A binder for this site on an Actinomycetes protein of the nuclear transport factor 2 family faces a mixed chemical problem. It must cover aromatic and aliphatic side chains that favor burial while accommodating nearby charged and polar groups that need water or a hydrogen-bonding partner.

Target sequence: MSEKTYVQEYNAVLEALSKYIEGCAKADGSIMRPAFHGDAVMFTATESAVSRVPIQELFDGIERDFKPSNPSSAVVTVDIVGSVASARVDTDNLDGFRFSDFFHLLKTDGEWQIVAKTFHTHSTPSSTPSS

Starting minibinder, 71 residues: SRANMSPNEREQFEKLVEQVRAFVREKVRARKEAGEPLTPRQARRFARFFSAMFGVAEPRMRRIVEEAMAE

Computed backbone of the complex, before any changes:
């Protein structure tokens, strides 16, 4: 049984997130899929409801409806406690949109995988006088 | 429910909806130009996916998609 340091676990979580980031940039759900548990879900809120969306619909929709682009992404936070983690990734200019993604991850059999995603889509500030 | 948005939150949300409408119009146009226009079934799938992706109620998103298809 090997014990990993926090830095090693942190880097393993970053590796999982990098697959999501690259999958977004390349509009390729197969690149991001290994970062996710097979039963992962995305929860979304509209002006009237909260919905649970199987993560496969994200992969399919990215491939179908987005094109490869050059977004800029940053890992804003990573918190790890034992075999549980949370993370936030902000992405600018993904096909003209800005997203803030919140992830929950579990480590099983030595591997970190995303099990849940929630997110916020930002409006572009086309008429904001100050930044 | 998000029916209780503040005036500022509603303003930002409506700005997002306008961006989404432009994005959807372009995607629908590109399909027509590629010779693969959306069928009614495909339009419902697009509306469901974009509703989830952008947080716009599905009936509203369906109208956005249908309007784009009529162009």
């Amino acid at each position: 049984m090997s014990e990993k340091t926090y830095v090693q676990e942190y880097n393993a979580v970053l590796e999982a997130l990098s697959k999501y980031i690259e999958g977004c940039a390349k509009a390729d759900g197969s690149i991001m899929r290994p970062a996710f548990h097979g039963d992962a879900v995305m929860f979304t809120a509209t002006e009237s409801a909260v919905s649970r969306v199987p993560i496969q619909e994200l992969f399919d929709g990215i491939e179908r409806d987005f094109k490869p682009s050059n977004p800029s992404s940053a890992v804003v936070t990573v918190d790890i406690v034992g075999s549980v983690a949370s993370a936030r990734v902000d992405t600018d200019n993904l096909d003209g949109f800005r997203f803030s993604d919140f992830f929950h991850l579990l480590k099983t059999d030595g591997e970190w995988q995303i099990v849940a995603k929630t997110f916020h889509t930002h409006s572009t500030p086309s008429s904001t006088p100050s930044s | 429910s998000r029916a209780n948005m503040s005036p500022n939150e509603r303003e930002q949300f409506e700005k997002l909806v306008e961006q989404v409408r432009a994005f959807v119009r372009e995607k629908v146009r590109a399909r027509k130009e590629a010779g693969e226009p959306l069928t009614p079934r495909q339009a419902r799938r697009f509306a469901r996916f974009f509703s989830a992706m952008f947080g716009v109620a599905e009936p509203r998103m369906r109208r956005i998609v249908e309007e784009a298809m009529a162009e």

All structures and binding effects described here are computed, not measured. Each variant carries one or more replacements in the binder and is compared with the baseline, the best design up to that point, initially the starting sequence.

## Variant 1, helix 3

Compared with the baseline, the binder carrying Arg60→Lys shows essentially no change in predicted affinity. Arginine forms a salt bridge with target Glu47, which the shorter lysine only grazes. That bridge appears to contribute little by itself.

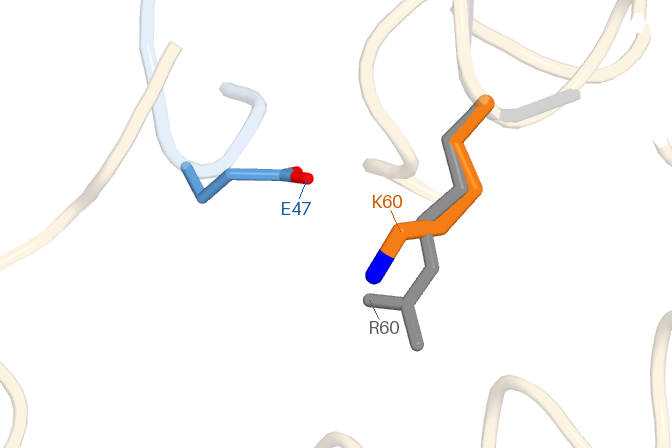
Arg60→Lys beside target Glu47, with the old side chain gray, the new one orange and the target residue blue. Dashes in these pictures mark polar contacts in a single prediction; the text goes by what most predictions agree on, which may be fewer bonds.

## Variant 2, helix 1

In the Arg31→Tyr variant, modelled recognition of the target is about equal to the baseline's. Tyrosine removes a positive charge near target Arg64 and hydrogen-bonds to that residue's backbone and to target Asp65. These bonds may merely replace bonds to water.

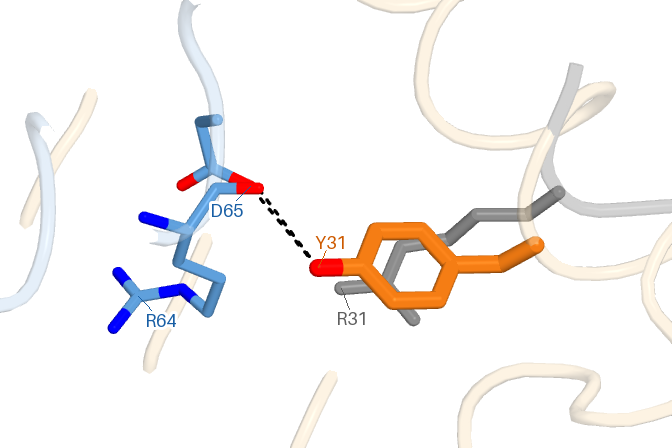
Arg31→Tyr with target Arg64 and Asp65.

## Variant 3, N-terminal loop

Arg2→Asn moves predicted binding in neither direction. The backbone hydrogen bond to target Glu47 gives way to a marginal contact, suggesting that this attachment is dispensable.

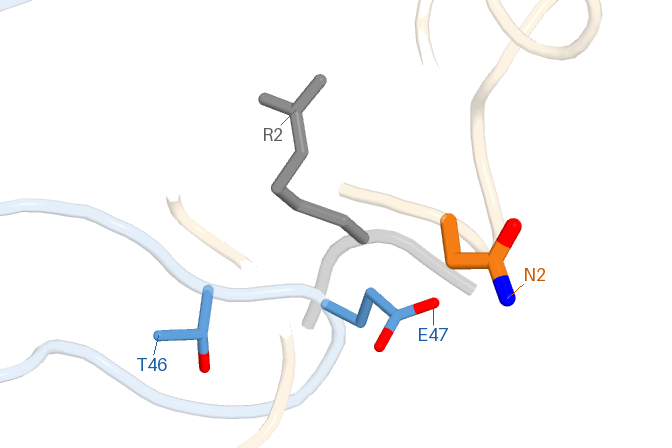
Arg2→Asn near target Thr46 and Glu47.

## Variant 4, helix 1

Computed affinity after Lys27→Arg stands about level with the baseline. Both cationic side chains form a salt bridge with target Asp95 and a hydrogen bond to the backbone of target Asp65, which plausibly makes them interchangeable.

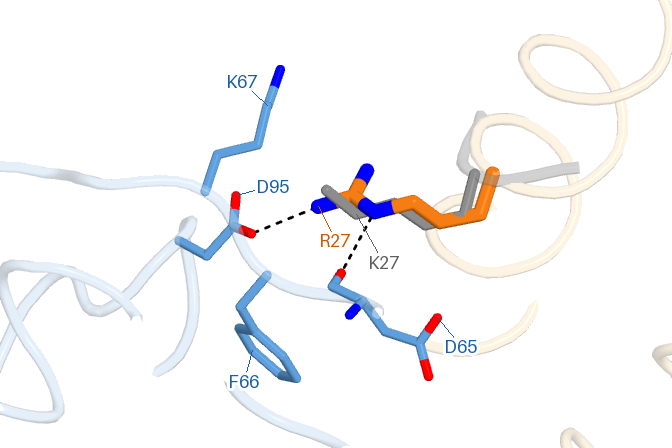
Lys27→Arg with target Asp65, Phe66, Lys67 and Asp95.

## Variant 5, helices 1 and 2

The Leu16→Ser + Met53→Arg variant shows far poorer predicted binding. In the baseline, Leu16 rests on target Phe97, Thr121 and Ser123, while Met53 lies against target Phe99. The variant cannot be placed reliably on the target, so its contacts are unknown. Shrinking one hydrophobic side chain and charging another probably disrupts the nonpolar core, although the effects cannot be separated.

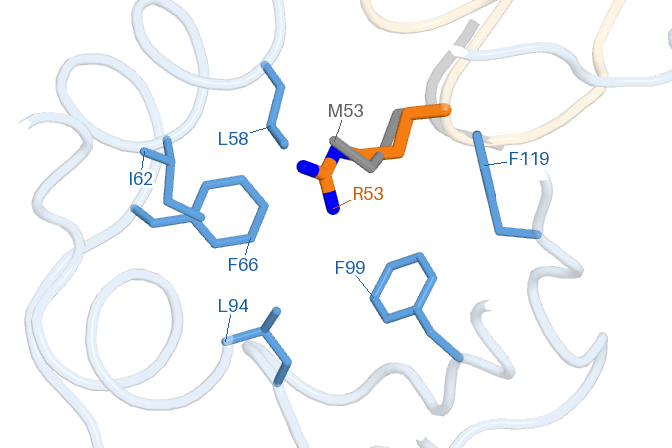
Met53→Arg among target Leu58, Ile62, Phe66, Leu94, Phe99 and Phe119.

## Variant 6, helix 1

Incorporating Val20→Asn + Arg31→Gln is expected to reduce affinity. Val20 contacts target Phe97, whereas asparagine only brushes target Thr124. Gln31 removes the charge near target Arg64 but finds no lasting partner. Binder Leu16 also loses target Phe97 and Thr121. Poorer nonpolar coverage may outweigh a new salt bridge between binder Arg45 and target Glu57, though neither replacement is tested alone.

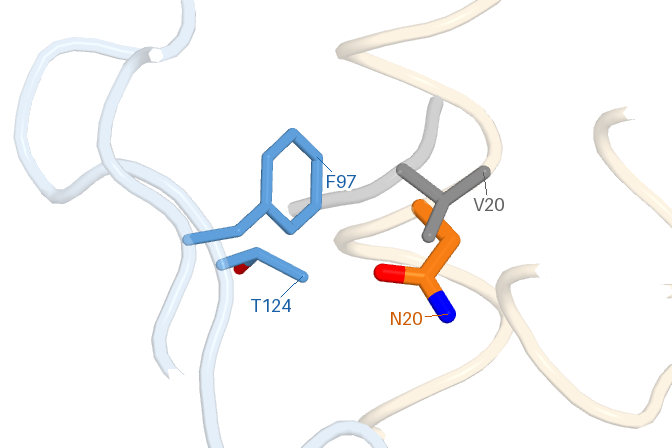
Val20→Asn with target Phe97 and Thr124.

## Variant 7, helix 1

Relative to the baseline, the binder carrying Lys15→Thr shows no appreciable change in computed affinity. Threonine settles against target Ser123, which lysine scarcely reaches, while binder Gln12 loses its hydrogen bond to that serine. The changes may cancel.

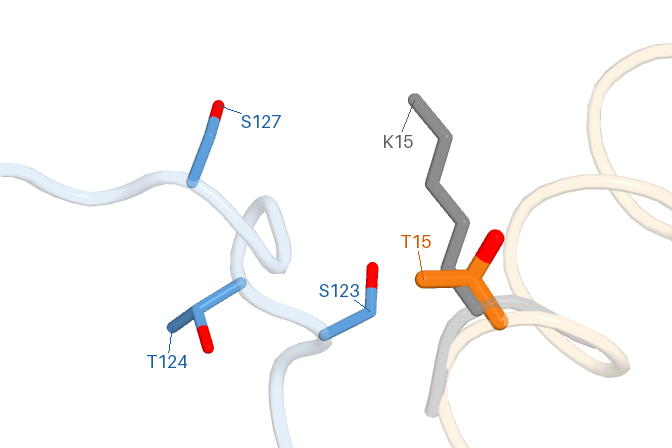
Lys15→Thr near target Ser123, Thr124 and Ser127.

## Variant 8, helix 2

In the Arg45→Gln variant, predicted recognition roughly matches the baseline's. Glutamine keeps the contact with target Arg64 without placing like charges together. The original repulsion is presumably weak, perhaps screened by water.

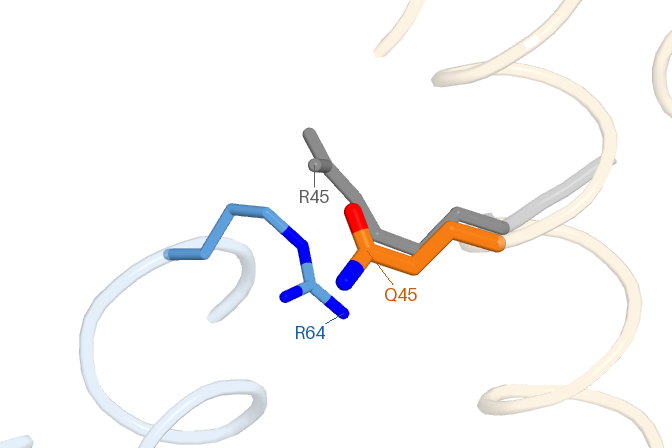
Arg45→Gln beside target Arg64.

## Variant 9, loop after helix 2

Gly55→Thr leaves modelled binding basically where it is. Like glycine, threonine only skims target Thr44 through Glu47, adding faint contacts with target Phe119 and Thr121, while binder Gln19 loses target Ser123. The side chain seems tolerated without finding a firm partner. The starting design remains the baseline.

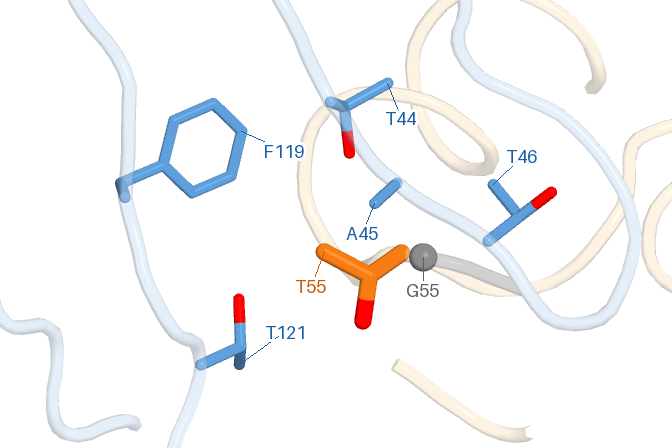
Gly55→Thr with target Thr44, Ala45, Thr46, Phe119 and Thr121.

## Variant 10, helix 2

Predicted affinity after Ala52→Ile stands above that of the baseline. Isoleucine retains alanine's backbone hydrogen bond to target Thr44 and adds side-chain contact with target Thr44 and Val53. Binder Phe49 also gains target Ile62. The larger, branched side chain probably fills space over the target's strands that alanine leaves open. This variant becomes the baseline.

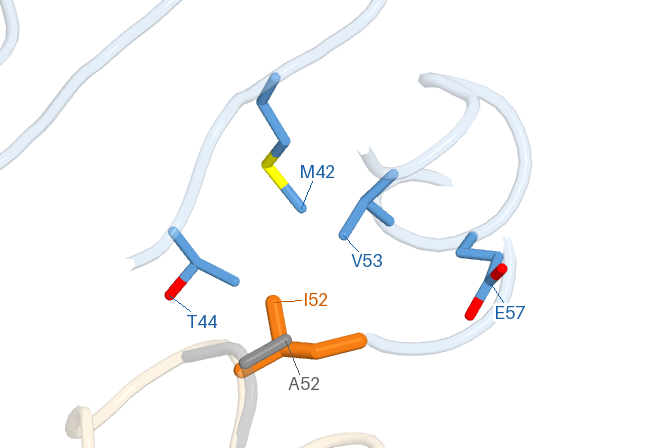
Ala52→Ile with target Met42, Thr44, Val53 and Glu57.

## Variant 11, helix 1

The Phe23→Asn + Lys27→Ala variant shows better predicted binding. Phe23 lies against target Asp95 and Phe97, and asparagine keeps only the latter contact. Ala27 gives up the salt bridge to target Asp95, while binder Met53 gains target Phe66. Smaller side chains may let the helices settle differently, but the contacts do not clearly explain the gain. Both replacements enter the baseline.

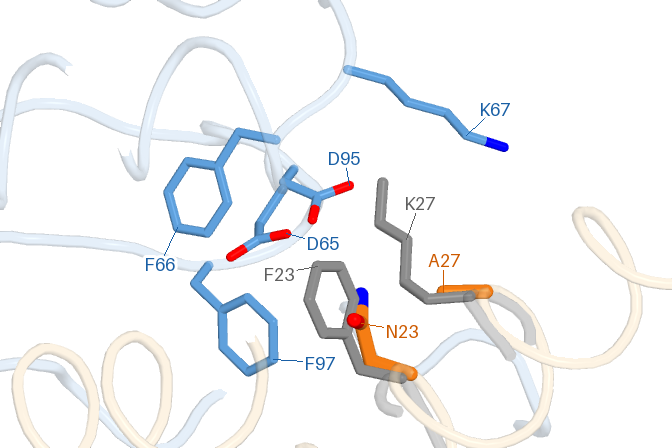
Phe23→Asn + Lys27→Ala with target Asp65, Phe66, Lys67, Asp95 and Phe97.

## Variant 12, helices 1 and 2

Incorporating Phe13→Asn + Phe54→Leu is predicted to reduce affinity sharply. Asn13 retains little of phenylalanine's contact with target Glu47. Leu54 still meets target Phe97, Phe99 and Thr121 but misses target Phe66, which binder Met53 also loses. The backbone bond from binder Gly55 to target Glu47 disappears too. Both the aromatic core and the loop contact appear loosened, and either replacement could dominate.

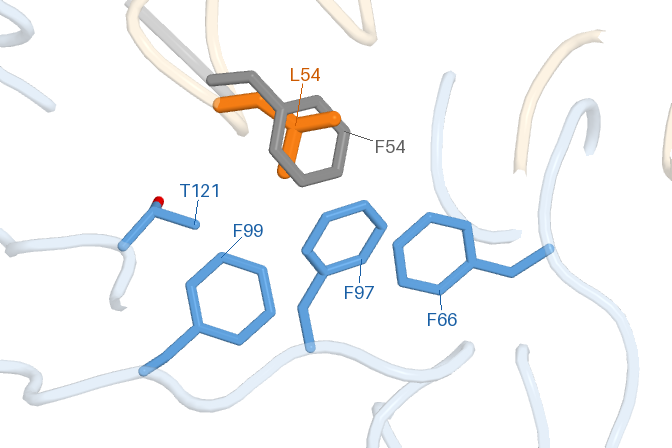
Phe54→Leu among target Phe66, Phe97, Phe99 and Thr121.

## Variant 13, helix 1 and loop

Compared with the baseline, the binder carrying Gln19→Ser + Gly55→Ser shows a large loss of computed affinity. Ser19 lacks glutamine's hydrogen bond to the backbone of target Thr124. Ser55 bonds to the backbone of target Ala45, replacing glycine's backbone bond with target Glu47, and binder Ala57 and Arg60 both release that glutamate. This collective detachment may matter, but the earlier tolerance of Thr55 cautions against blaming glycine's removal alone.

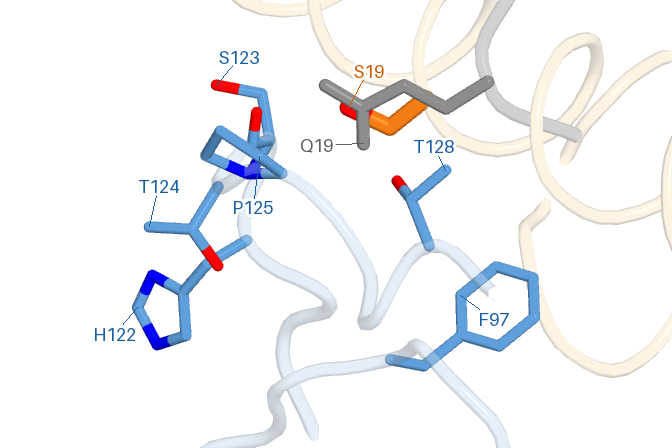
Gln19→Ser with target Phe97, His122, Ser123, Thr124, Pro125 and Thr128.

## Variant 14, helix 1

In the Gln19→His + Ala27→Lys variant, modelled recognition is improved over the baseline. Histidine shifts the hydrogen bond from the backbone of target Thr124 to that of Ser123. Where alanine has no stable partner, the restored lysine lies along target Phe66 and Lys67 and pairs with target Asp95. Its hydrocarbon stem and charged tip plausibly suit this mixed surface, although its share of the gain is unresolved. Both replacements are carried forward.

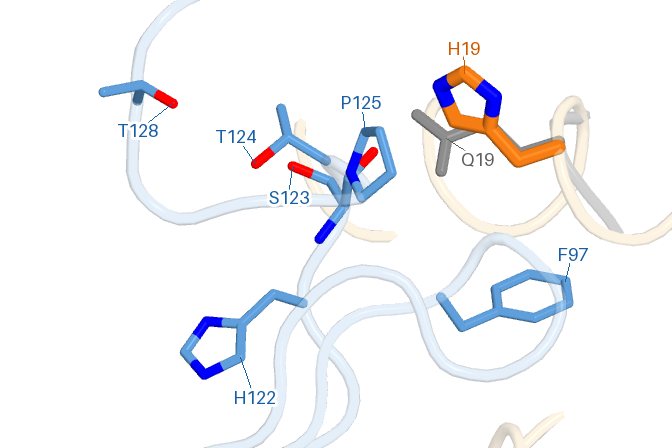
Gln19→His with target Phe97, His122, Ser123, Thr124, Pro125 and Thr128.

## Variant 15, helices 1 and 2

Asn23→Met + Phe50→Arg pushes predicted binding steeply downward. Methionine stays against target Phe97 but lacks asparagine's hydrogen bond to the backbone of target Asp95. Arg50 adds a salt bridge to target Asp65 while surrendering phenylalanine's contact with target Phe66, and binder Arg45, Phe46 and Met53 also lose contacts along the target helix. The new charge pair apparently cannot repay the combined losses.

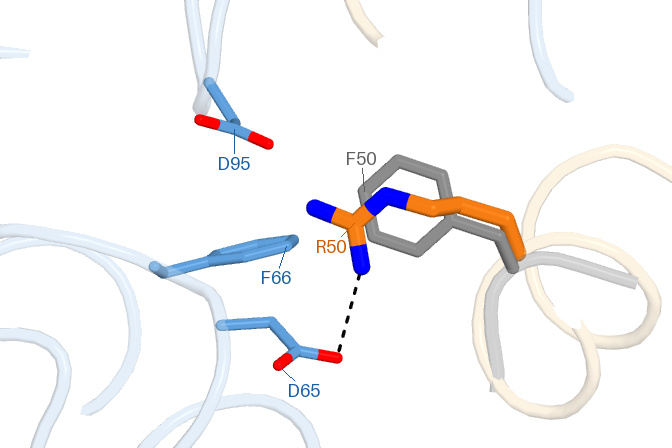
Phe50→Arg with target Asp65, Phe66 and Asp95.

## Variant 16, helices 1 and 2

Expected affinity after Asn23→Trp + Phe49→Gly stands below that of the baseline. Phe49 spans target Leu58, Gly61, Ile62, Asp65 and Phe66, a surface that glycine largely vacates. Trp23 still engages target Asp95 and Phe97 and extends onto target Asp65 and Phe66, perhaps compensating in part. Glycine may also destabilize helix 2, though the pairing obscures individual effects.

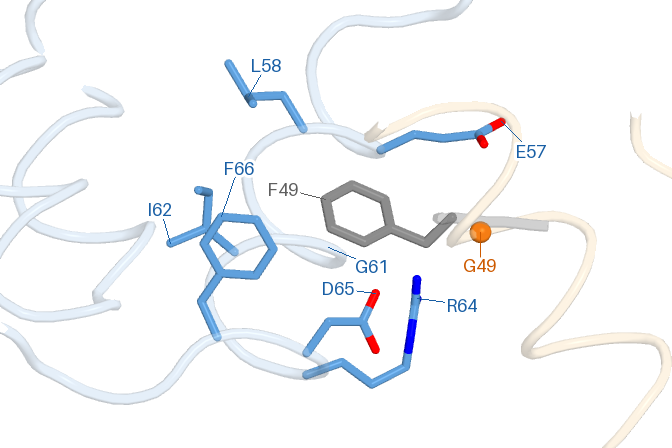
Phe49→Gly with target Glu57, Leu58, Gly61, Ile62, Arg64, Asp65 and Phe66.

## Variant 17, N-terminal loop

The Ser1→Asn variant shows essentially unchanged predicted binding. Both residues make only glancing contact around target Glu47 and Ser48, as might be expected of a flexible terminus. A new salt bridge between binder Arg10 and target Glu47 brings no evident benefit.

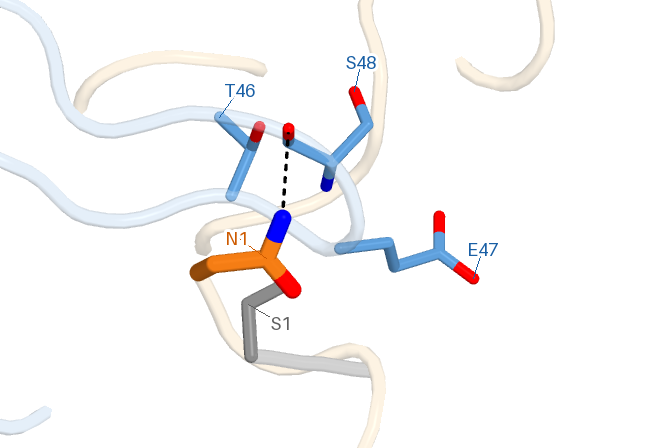
Ser1→Asn near target Thr46, Glu47 and Ser48.

## Variant 18, helix 2

Incorporating Ile52→Thr is not expected to alter affinity appreciably. Threonine preserves the backbone hydrogen bond and side-chain contact with target Thr44 but loses target Val53, while binder Met53 loses target Phe66. Isoleucine and threonine both branch at the β-carbon, so covering Thr44 may matter more than reaching Val53. The baseline keeps isoleucine.

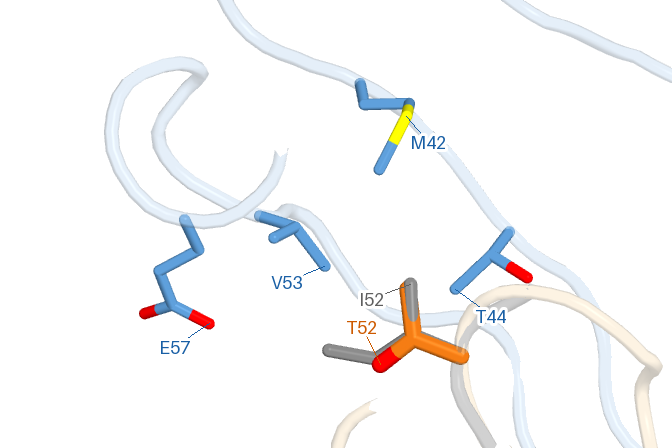
Ile52→Thr with target Met42, Thr44, Val53 and Glu57.

## Variant 19, helix 2

Relative to the baseline, the binder carrying Phe49→Ile shows a large loss of predicted affinity. Isoleucine retains only target Gly61, giving up Leu58, Ile62, Asp65 and Phe66, and binder Phe50 also loses target Phe66. Hydrophobicity alone seems insufficient. A flat ring can probably lie across the helix at target Gly61, where no side chain protrudes, as a compact branched group cannot.

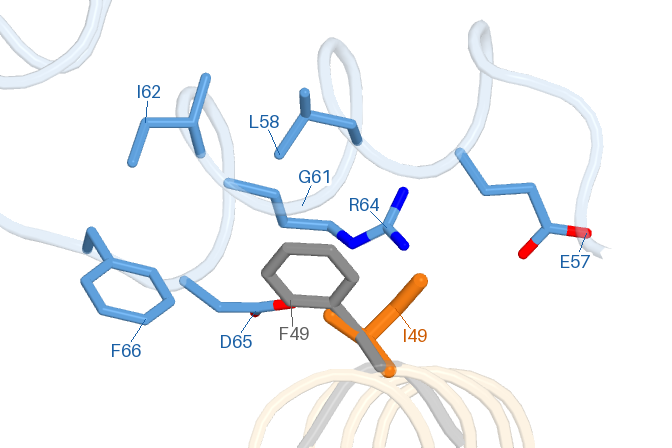
Phe49→Ile with target Glu57, Leu58, Gly61, Ile62, Arg64, Asp65 and Phe66.

## The best design and the target's preferences

Variant 14 ranks highest, with predicted binding far better than that of the starting design. Its net replacements are Gln19→His + Phe23→Asn + Ala52→Ile, position 27 having returned to lysine.

Final sequence: SRANMSPNEREQFEKLVEHVRANVREKVRARKEAGEPLTPRQARRFARFFSIMFGVAEPRMRRIVEEAMAE

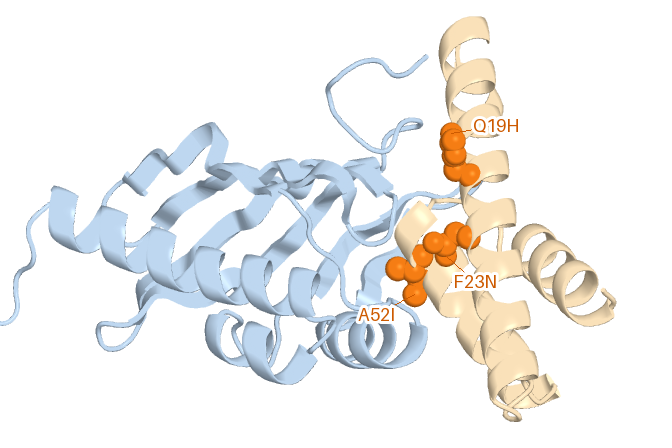
The final complex, with the target pale blue, the binder pale orange and side chains that differ from the start as orange spheres.

The predictions favor a hydrophobic core supplied mainly by binder helix 2. The clearest preference is for phenylalanine at position 49, lying across the target helix. Binder Phe50, Met53 and Phe54 together cover target Phe66, Phe97 and Phe99, and binder Leu16 and Val20 add coverage of Phe97, although the evidence for these five positions comes from paired replacements. Position 52 favors a β-branched side chain against target Thr44, with isoleucine and threonine serving about equally.

Around this core, the favored combination has binder His19 and Asn23 hydrogen-bonding to the target backbone at Ser123 and Asp95, respectively, and binder Lys27 pairing with the Asp95 carboxylate. The binder backbone at Gly55 and Ala57 holds target Glu47. Single replacements at binder positions 1, 2, 15, 31, 45 and 60 make little predicted difference, so peripheral charge adjustments appear to offer little. The predictions argue against shrinking the core aromatic side chains, putting polar or charged groups at positions 16, 20, 50 and 53, detaching the loop from target Glu47, or trading nonpolar contact for a salt bridge.